# Side-chain swaps in an antibody against a bacterial NifU domain protein

The target is a bacterial NIF system FeS cluster assembly NifU C-terminal domain-containing protein: MYEEIEAVLDEHVRPLLRTHGGDMEIVEVKDGVVRFKLKGKCAGCPAADLTTEELIQTTLMEHLPQIKQAILVQDISDELLNEARTILKMLHGG

The starting binder is an antibody Fv: VH: QVQLVQSGAEVKKPGASVKVSCKASGYTFTRYDIHWVRQAPGQGLEWMGRIFPSNSVTKYAPRLQDRVTMTRDTSTSTVYMELSSLRSEDTAVYYCARPGNSDPDIAYWGQGTTVTVSS VL: DVVMTQSPLSLPVTLGQPASISCKSSQSLQIFFGLSLLNWFQQRPGQSPRRLIYETSKRSSGVPDRFSGSGSGTDFTLKISRVEAEDVGVYYCMQSLKSPYTFGQGTRLEIK

Structure prediction before any mutation:
């Protein structure tokens, strides 16, 4: 599970993050849910973080059918992040 | 070093199927997606889909999803694209392509396979 | 689907002069930190496509520095600072943000 997830991230996600001096790491994989955090210059901007979360989730789900969700974990409260997720879903019609 | 070598030209009748191969070399076959893109004579490029050779998971263009099948054989480092229920408008050059070494975007292209559908 | 619209569709150019090709997307191609997933390909007569630019402005290995890309969001430009005879061919933009990936109609560059 972790090896397949790391391979997909290395091909599709990490190259894009590294363009801006960023990276990411997996915190936990449980019941098809991948929890991760952003590192370097990519960390700490809620709107950019949620766009990144959406990209990572879509990429993982399109390559690994067992993945149900990807969740960004960071220093800001989960309540603030969940509010931002709700706003993004409303903007994207989803 | 990275090479994608495709099978030879094919002539088919309407209603038949065609299966084009793309043999990869010079890299770790299971690490990268393989995309298929086609080009009708005198026309632009159309993305058909991709396959992830590690686990065979595919994503197809919605316009083609009912007729296209992509498979792979890891023992020969080869992907296949099969298009069924051929029509004259499927006449095209079919390309396989791989992402760049340090980016996820299409970069390396096979030489192309001409498929002609005629009665 | 994201629609990619190129202009002009035909571009006659005098050798040694600059050329510019526009590509517009029906949706923003921007992801995090201003990065836009817009690619440019060159197809010389009788050849497979060749990638010139990825991520809006990054030049692929072996591509001459007379080729440059710019833009953001929905508006993108490929520039050739000094057109050479070997630049004859068709140029395509492509978005790689949303499936299905989609190409512009192509711009045919010719020497006049």
């Amino acid at each position: 599970m972790y090896e397949e997830i790391e391979a997909v991230l290395d091909e599709h996600v990490r190259p894009l993050l590294r363009t801006h001096g960023g990276d990411m790491e997996i915190v936990e994989v449980k019941d098809g849910v991948v929890r991760f955090k952003l590192k370097g210059k990519c960390a700490g901007c809620p709107a950019a973080d949620l766009t990144t979360e959406e990209l990572i989730q879509t990429t993982l789900m399109e390559h690994l059918p067992q993945i149900k969700q990807a969740i960004l974990v960071q220093d800001i409260s989960d309540e603030l992040l969940n509010e931002a997720r709700t706003i993004l879903k409303m903007l994207h019609g989803g | 070093q990275v090479q994608l070598v495709q099978s030879g030209a094919e002539v088919k009748k309407p209603g038949a199927s065609v299966k084009v191969s793309c043999k990869a070399s010079g890299y770790t076959f299971t690490r990268y997606d393989i995309h298929w893109v086609r080009q009708a004579p005198g026309q632009g490029l159309e993305w058909m889909g991709r396959i992830f050779p590690s686990n065979s998971v595919t994503k197809y263009a919605p316009r083609l999803q009912d007729r296209v099948t992509m498979t792979r054989d890891t023992s020969t480092s080869t992907v296949y694209m099969e298009l069924s229920s051929l029509r004259s408008e499927d006449t095209a050059v079919y390309y396989c392509a791989r992402p760049g070494n340090s980016d996820p975007d299409i970069a390396y292209w096979g030489q192309g396979t001409t498929v002609t559908v005629s009665s | 689907d994201v629609v990619m619209t190129q202009s002009p569709l035909s571009l006659p150019v005098t050798l040694g002069q600059p050329a510019s090709i526009s590509c517009k997307s029906s949706q923003s191609l921007q992801i995090f930190f201003g990065l836009s997933l817009l690619n440019w390909f060159q197809q010389r007569p009788g050849q497979s496509p060749r990638r010139l630019i990825y991520e809006t402005s990054k030049r692929s290995s072996g591509v001459p520095d007379r080729f440059s890309g710019s833009g953001s969001g929905t508006d993108f430009t490929l520039k050739i600072s000094r057109v050479e005879a070997e630049d004859v061919g068709v140029y395509y933009c492509m978005q790689s943000l949303k499936s299905p990936y989609t190409f512009g109609q192509g711009t045919r560059l010719e020497i006049k």

Antibody residues carry HC (heavy chain) or LC (light chain), and unprefixed residues are the target's. Numbering runs sequentially along each chain.

The site is mostly helical. The heavy chain meets V8, E11, H12, E62, H63 and P65, while the light chain covers L17, T19, H20, C42, A48, T52 and L55. Both reach L16.

All structures and outcomes here are computed predictions, untested by experiment. Each variant is made from, and compared with, the working design, meaning the best so far.

## 1. HC S102V

What happens when HC S102V puts a branched hydrocarbon in CDR-H3?

The variant ranks about the same, and the working design stands. Serine and valine both only graze P15, so there is probably little interaction to gain or lose.

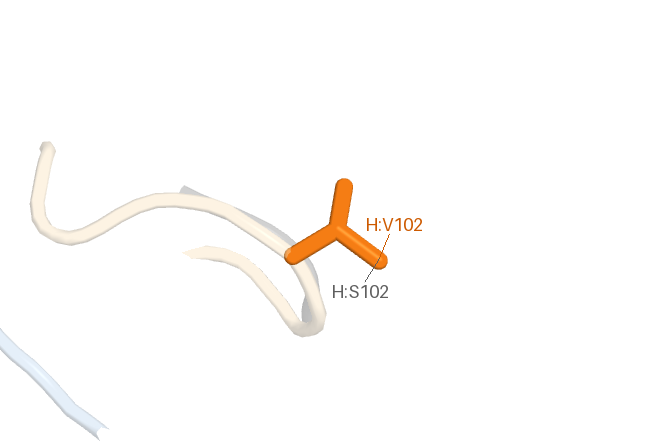
HC S102V is shown with the old side chain gray and the new one orange; target residues, blue in close-ups, are too distant to appear here. Dashes in these pictures mark polar contacts in a single prediction; the description keeps to bonds found in a majority of the models.

## 2. LC L37F

How does an aromatic ring fare in CDR-L1, through LC L37F?

It ranks worse and is dropped. Leucine makes only glancing contact with L16, and with phenylalanine the complex cannot be modelled reliably. The ring may be too bulky, though the contacts do not establish this.

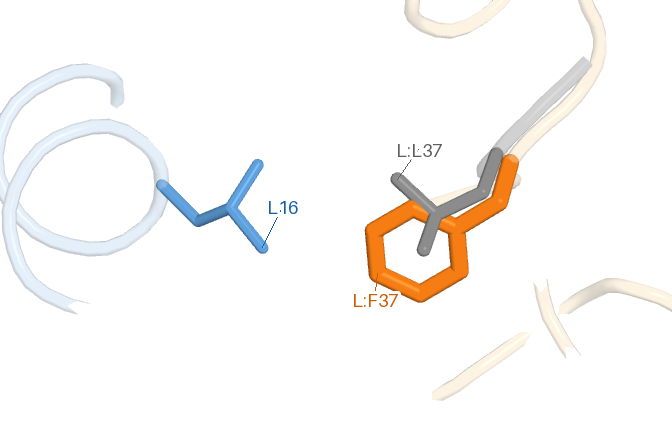
LC L37F is overlaid on the working design's pose, beside L16.

## 3. HC R31H and LC L37F

What follows when HC R31H, in CDR-H1, accompanies LC L37F?

The pair ranks worse, so neither swap is kept. HC R31 originally brushes D10 and E11, and LC L37 brushes L16; the variant's placement is uncertain. Since LC L37F alone also ranks worse, it could account for the loss.

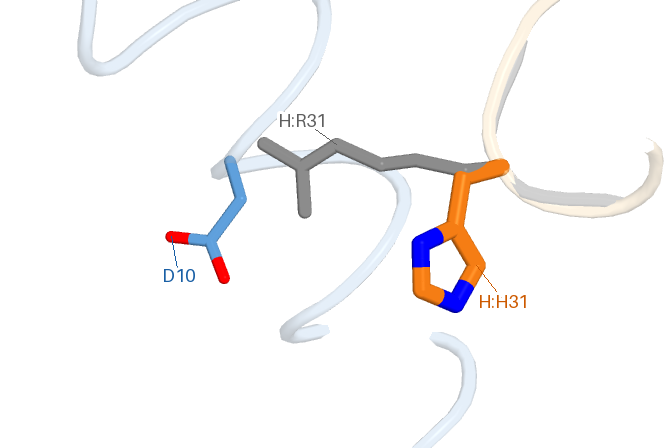
HC R31H appears with D10, superimposed on the working design's pose.

## 4. HC F52L

What does HC F52L do by exchanging a CDR-H2 ring for a smaller hydrophobic group?

This swap ranks worse and is set aside. Phenylalanine rests against V8 and H63, whereas leucine yields no dependable binding geometry. Hydrophobicity alone seems insufficient, perhaps because a broad, flat ring spans those two residues better.

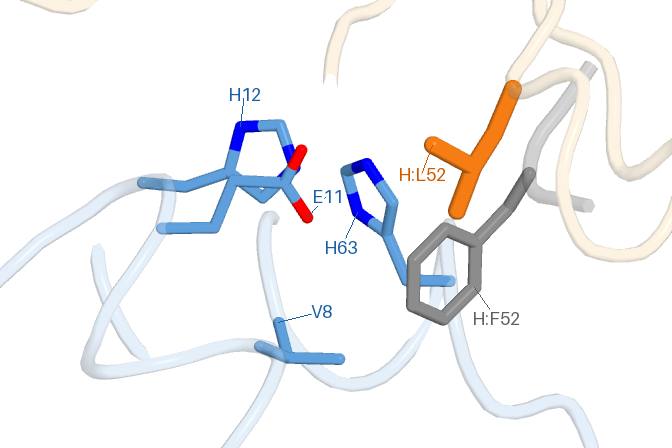
HC F52L is drawn among V8, E11, H12 and H63.

## 5. HC R31H

How does HC R31H behave on its own?

The ranking is essentially unchanged, and arginine stays. Its faint contacts with D10 and E11 become a faint histidine contact with E11. This supports LC L37F as the cause of the loss in variant 3.

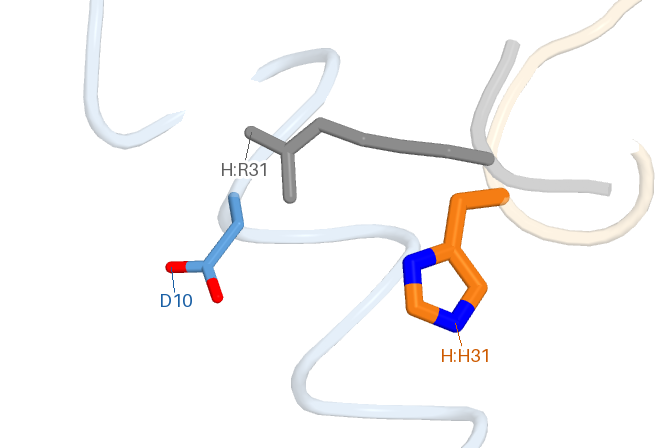
The single swap HC R31H is shown near D10.

## 6. LC F32N

What comes of placing a small amide in CDR-L1 with LC F32N?

The result ranks worse, so phenylalanine remains. The ring nestles among L16, L17, T52 and L55, and without it the antibody has no clear placement. A short, polar asparagine is probably a poor cover for this leucine-rich surface.

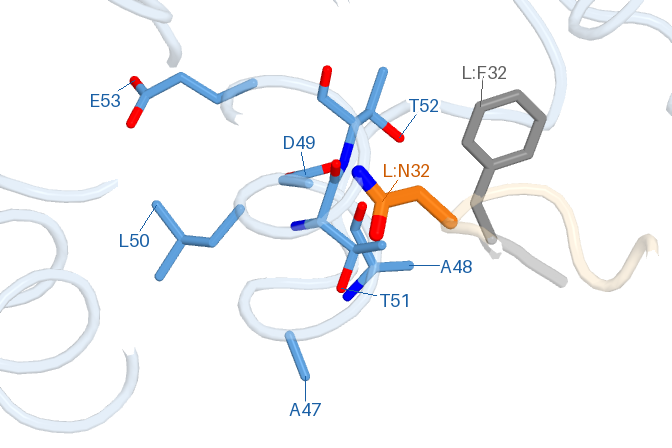
LC F32N is laid onto the working design's pose, with target residues A47 through E53.

## 7. HC D105Q

What is the effect of removing a CDR-H3 charge with HC D105Q?

The variant ranks better and becomes the working design. Aspartate has no lasting target contact, and glutamine only skims L16. Elsewhere, HC R31 gains packing and a salt bridge with E11, while HC D33 loses both a backbone hydrogen bond to E11 and its closeness to that like charge. The benefit may be indirect, or reflect less negative charge facing an acidic target.

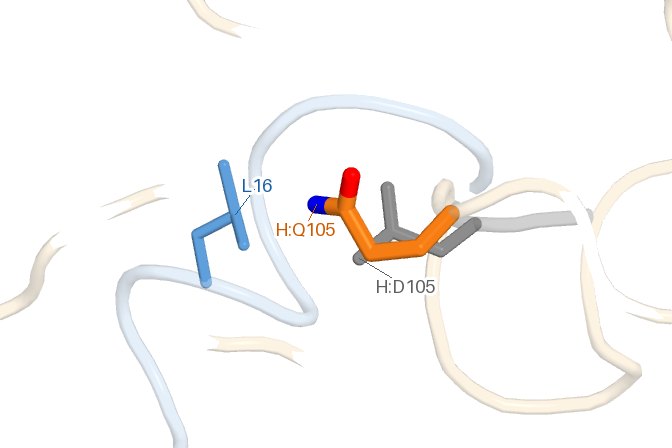
HC D105Q is pictured alongside L16.

## 8. HC S54L

Where does HC S54L, a longer and nonpolar side chain in CDR-H2, leave the design?

It ranks better, and the swap is carried forward. Serine makes no consistent contact, but leucine lies against E4, plausibly using the hydrocarbon stretch of the glutamate. Packing against H63 also passes from HC D33 to HC R50.

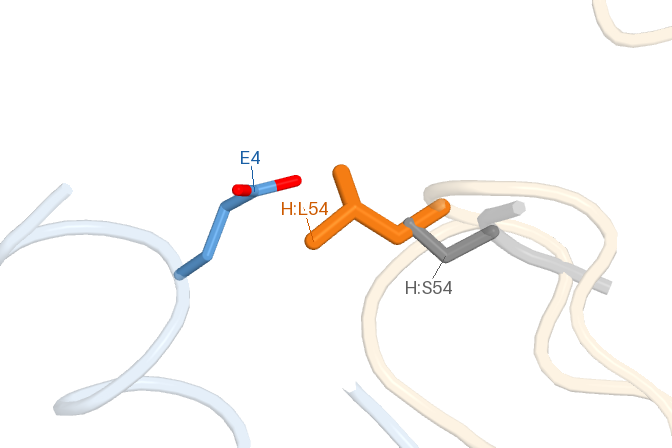
HC S54L is shown next to E4.

## 9. HC D33Y and LC F33H

How do HC D33Y in CDR-H1 and LC F33H in CDR-L1 fare together?

They rank far worse and are discarded. HC D33 hydrogen-bonds to H12 and H63. LC F33 sits against H20, C42, C45 and A48, with a backbone hydrogen bond to H20. No trustworthy structure emerges for the variant, and either swap, or both, could be responsible.

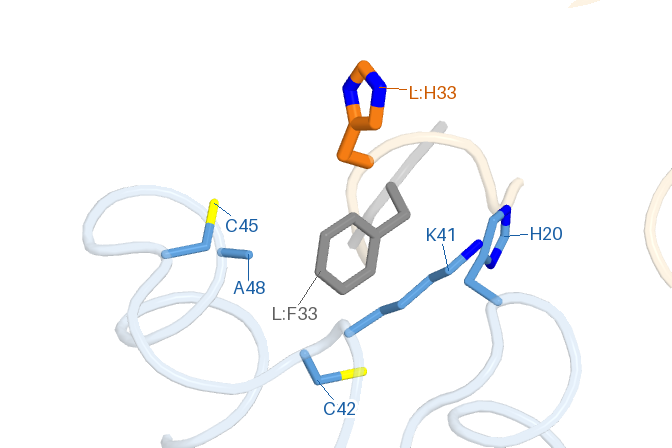
LC F33H is overlaid on the working design's pose amid H20, K41, C42, C45 and A48.

## 10. HC R50N

What happens when HC R50N shortens and neutralizes a CDR-H2 side chain?

Asparagine ranks worse, and arginine is retained. Arginine hydrogen-bonds to the E62 backbone and leans on H63. Asparagine holds no steady contact, presumably for lack of reach. LC F33 also loses its packing against C45.

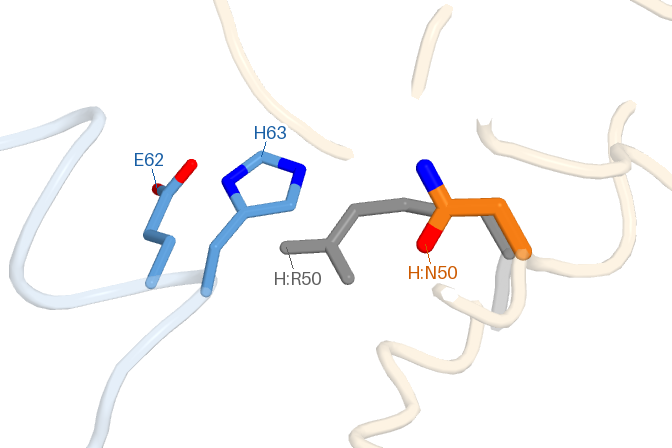
HC R50N appears with E62 and H63.

## 11. HC D33L

What if HC D33L replaces the CDR-H1 carboxylate with a similarly sized hydrocarbon?

This variant ranks far worse and is not kept. Leucine's side chain cannot make aspartate's hydrogen bonds to H12 and H63, and the predicted arrangement becomes unreliable. The two histidines appear to need a polar partner here.

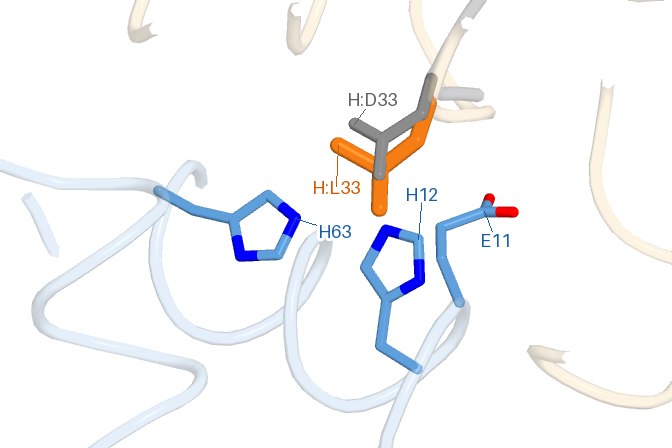
HC D33L is drawn with E11, H12 and H63.

## 12. HC N55Y

How does the design respond to a large aromatic group in CDR-H2, through HC N55Y?

It ranks far worse, so asparagine stays. Tyrosine hydrogen-bonds to E4 and lies against E4, L64 and P65, but gives up asparagine's hydrogen bond to the H63 backbone. HC R50 also loses its hold on E62 and H63, and LC F33 loses C45. The new contacts apparently fail to repay what they disturb.

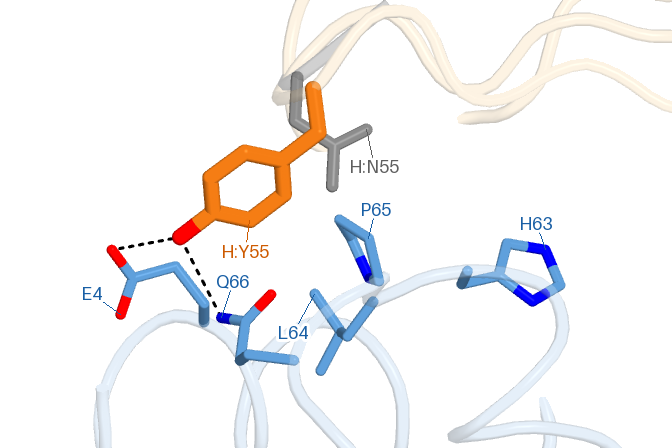
HC N55Y is shown among E4, H63, L64, P65 and Q66.

## 13. HC D33Y and LC F33E

What results from pairing HC D33Y with the acidic LC F33E?

The combination ranks far worse, leaving the working design unchanged. It replaces both the partner of H12 and H63 and the ring covering H20, C42, C45 and A48, and gives no credible binding mode. A charge on that largely nonpolar patch is plausibly costly, but the two effects cannot be separated.

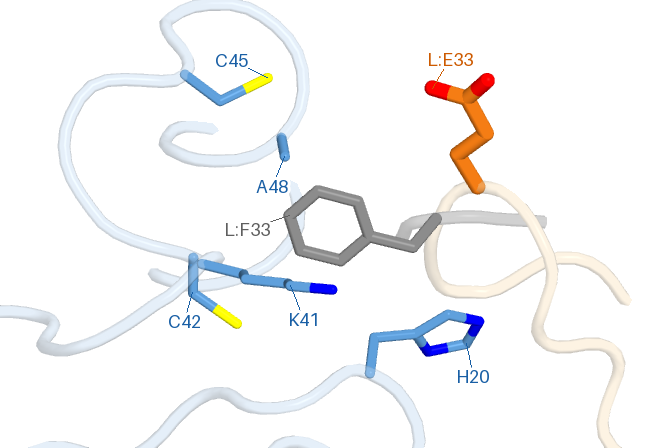
LC F33E is superimposed on the working design's pose, with H20, K41, C42, C45 and A48.

## 14. HC Y32S and HC I106L

What do HC Y32S in CDR-H1 and HC I106L in CDR-H3 do jointly?

Together they rank better, and both enter the working design. Tyrosine's packing against E11 gives way to a serine hydrogen bond. HC P99 now also meets E11, while HC R31 gains packing with A7 and a salt bridge to D10. Neither residue at HC 106 engages the target steadily. The smaller serine may let its neighbours approach the helix, but neither swap is tested alone, so the credit stays with the pair.

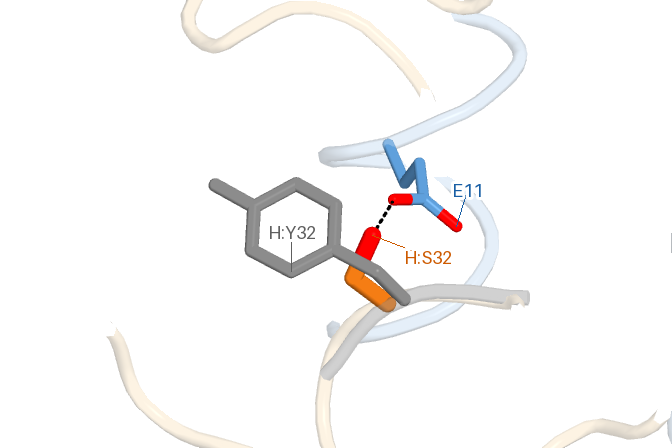
HC Y32S is pictured beside E11.

## 15. HC F52N

How does a polar side chain do in place of the CDR-H2 ring, with HC F52N?

It ranks far worse and is rejected. The ring that covers V8 and H63 is gone, and the model cannot place the antibody with confidence. Taken with the leucine variant, this suggests that both shape and nonpolar surface matter here.

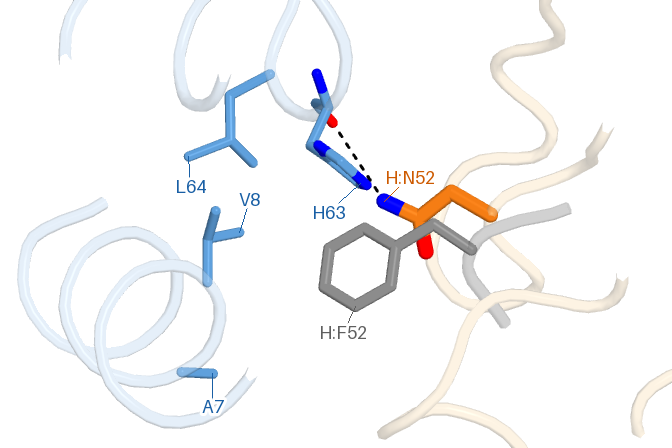
HC F52N appears among A7, V8, H63 and L64.

## 16. LC K58R

What changes when LC K58R exchanges one positive group for another in CDR-L2?

The two rank about level, and lysine stays. Each hydrogen-bonds to T19 and rests against it, so either long donor seems to serve.

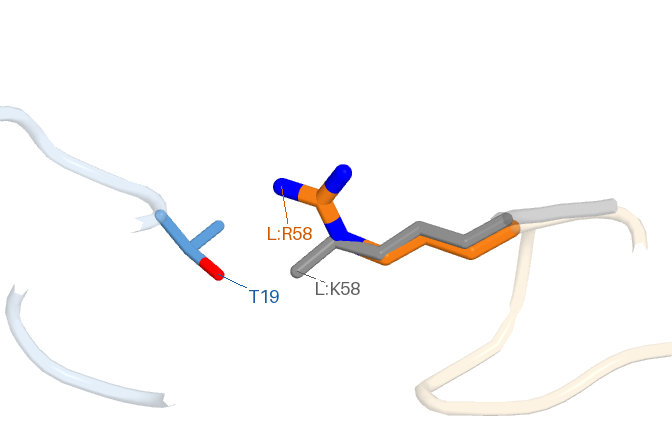
LC K58R is shown with T19.

## 17. HC S102A and LC F33G

What follows from trimming CDR-H3 and CDR-L1 with HC S102A and LC F33G?

The variant ranks far worse, and neither swap is adopted. Alanine, like serine, only grazes P15. Glycine keeps a trace of contact with H20 but loses the ring's packing against H20, C42, C45 and A48. That loss is the likelier cause, given that HC 102 tolerates valine, although no variant isolates it.

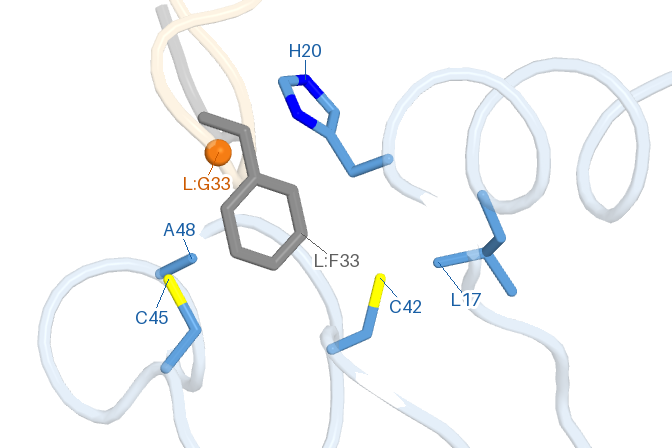
LC F33G is drawn with L17, H20, C42, C45 and A48.

## The resulting design

Variant 14 is the best overall. It carries HC Y32S, HC S54L, HC D105Q and HC I106L, ranks far better than the start, and has a confidently predicted interface.

Its sequence is: VH: QVQLVQSGAEVKKPGASVKVSCKASGYTFTRSDIHWVRQAPGQGLEWMGRIFPLNSVTKYAPRLQDRVTMTRDTSTSTVYMELSSLRSEDTAVYYCARPGNSDPQLAYWGQGTTVTVSS VL: DVVMTQSPLSLPVTLGQPASISCKSSQSLQIFFGLSLLNWFQQRPGQSPRRLIYETSKRSSGVPDRFSGSGSGTDFTLKISRVEAEDVGVYYCMQSLKSPYTFGQGTRLEIK

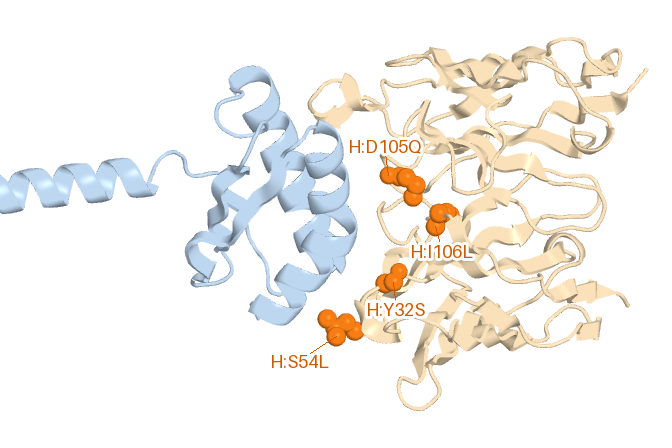
The whole complex shows the target in pale blue and the binder in pale orange, with side chains that differ from the start as orange spheres.

## What this target wants from a binder

Around H12, E62 and H63, the predictions favor specific hydrogen bonds beside an aromatic ring: aspartate at HC 33 for the histidines, arginine at HC 50 and asparagine at HC 55 for the target backbone, and phenylalanine at HC 52 across V8 and H63.

On the light chain, they favor phenylalanine at LC 32 for the leucine-rich patch. The same probably holds at LC 33, near H20 and the cysteines, although that evidence comes only from paired swaps. Either lysine or arginine suits LC 58.

Along the acidic stretch from E4 to E11, they favor leucine at HC 54 and a small hydrogen-bonding serine at HC 32, the latter together with leucine at HC 106. Neutral glutamine is preferred to aspartate at HC 105, despite little direct contact.

The changes to avoid are shrinking the contacting phenylalanines or making them polar, putting a hydrocarbon at HC 33, shortening HC R50, and introducing bulky rings at HC 55 or LC 37.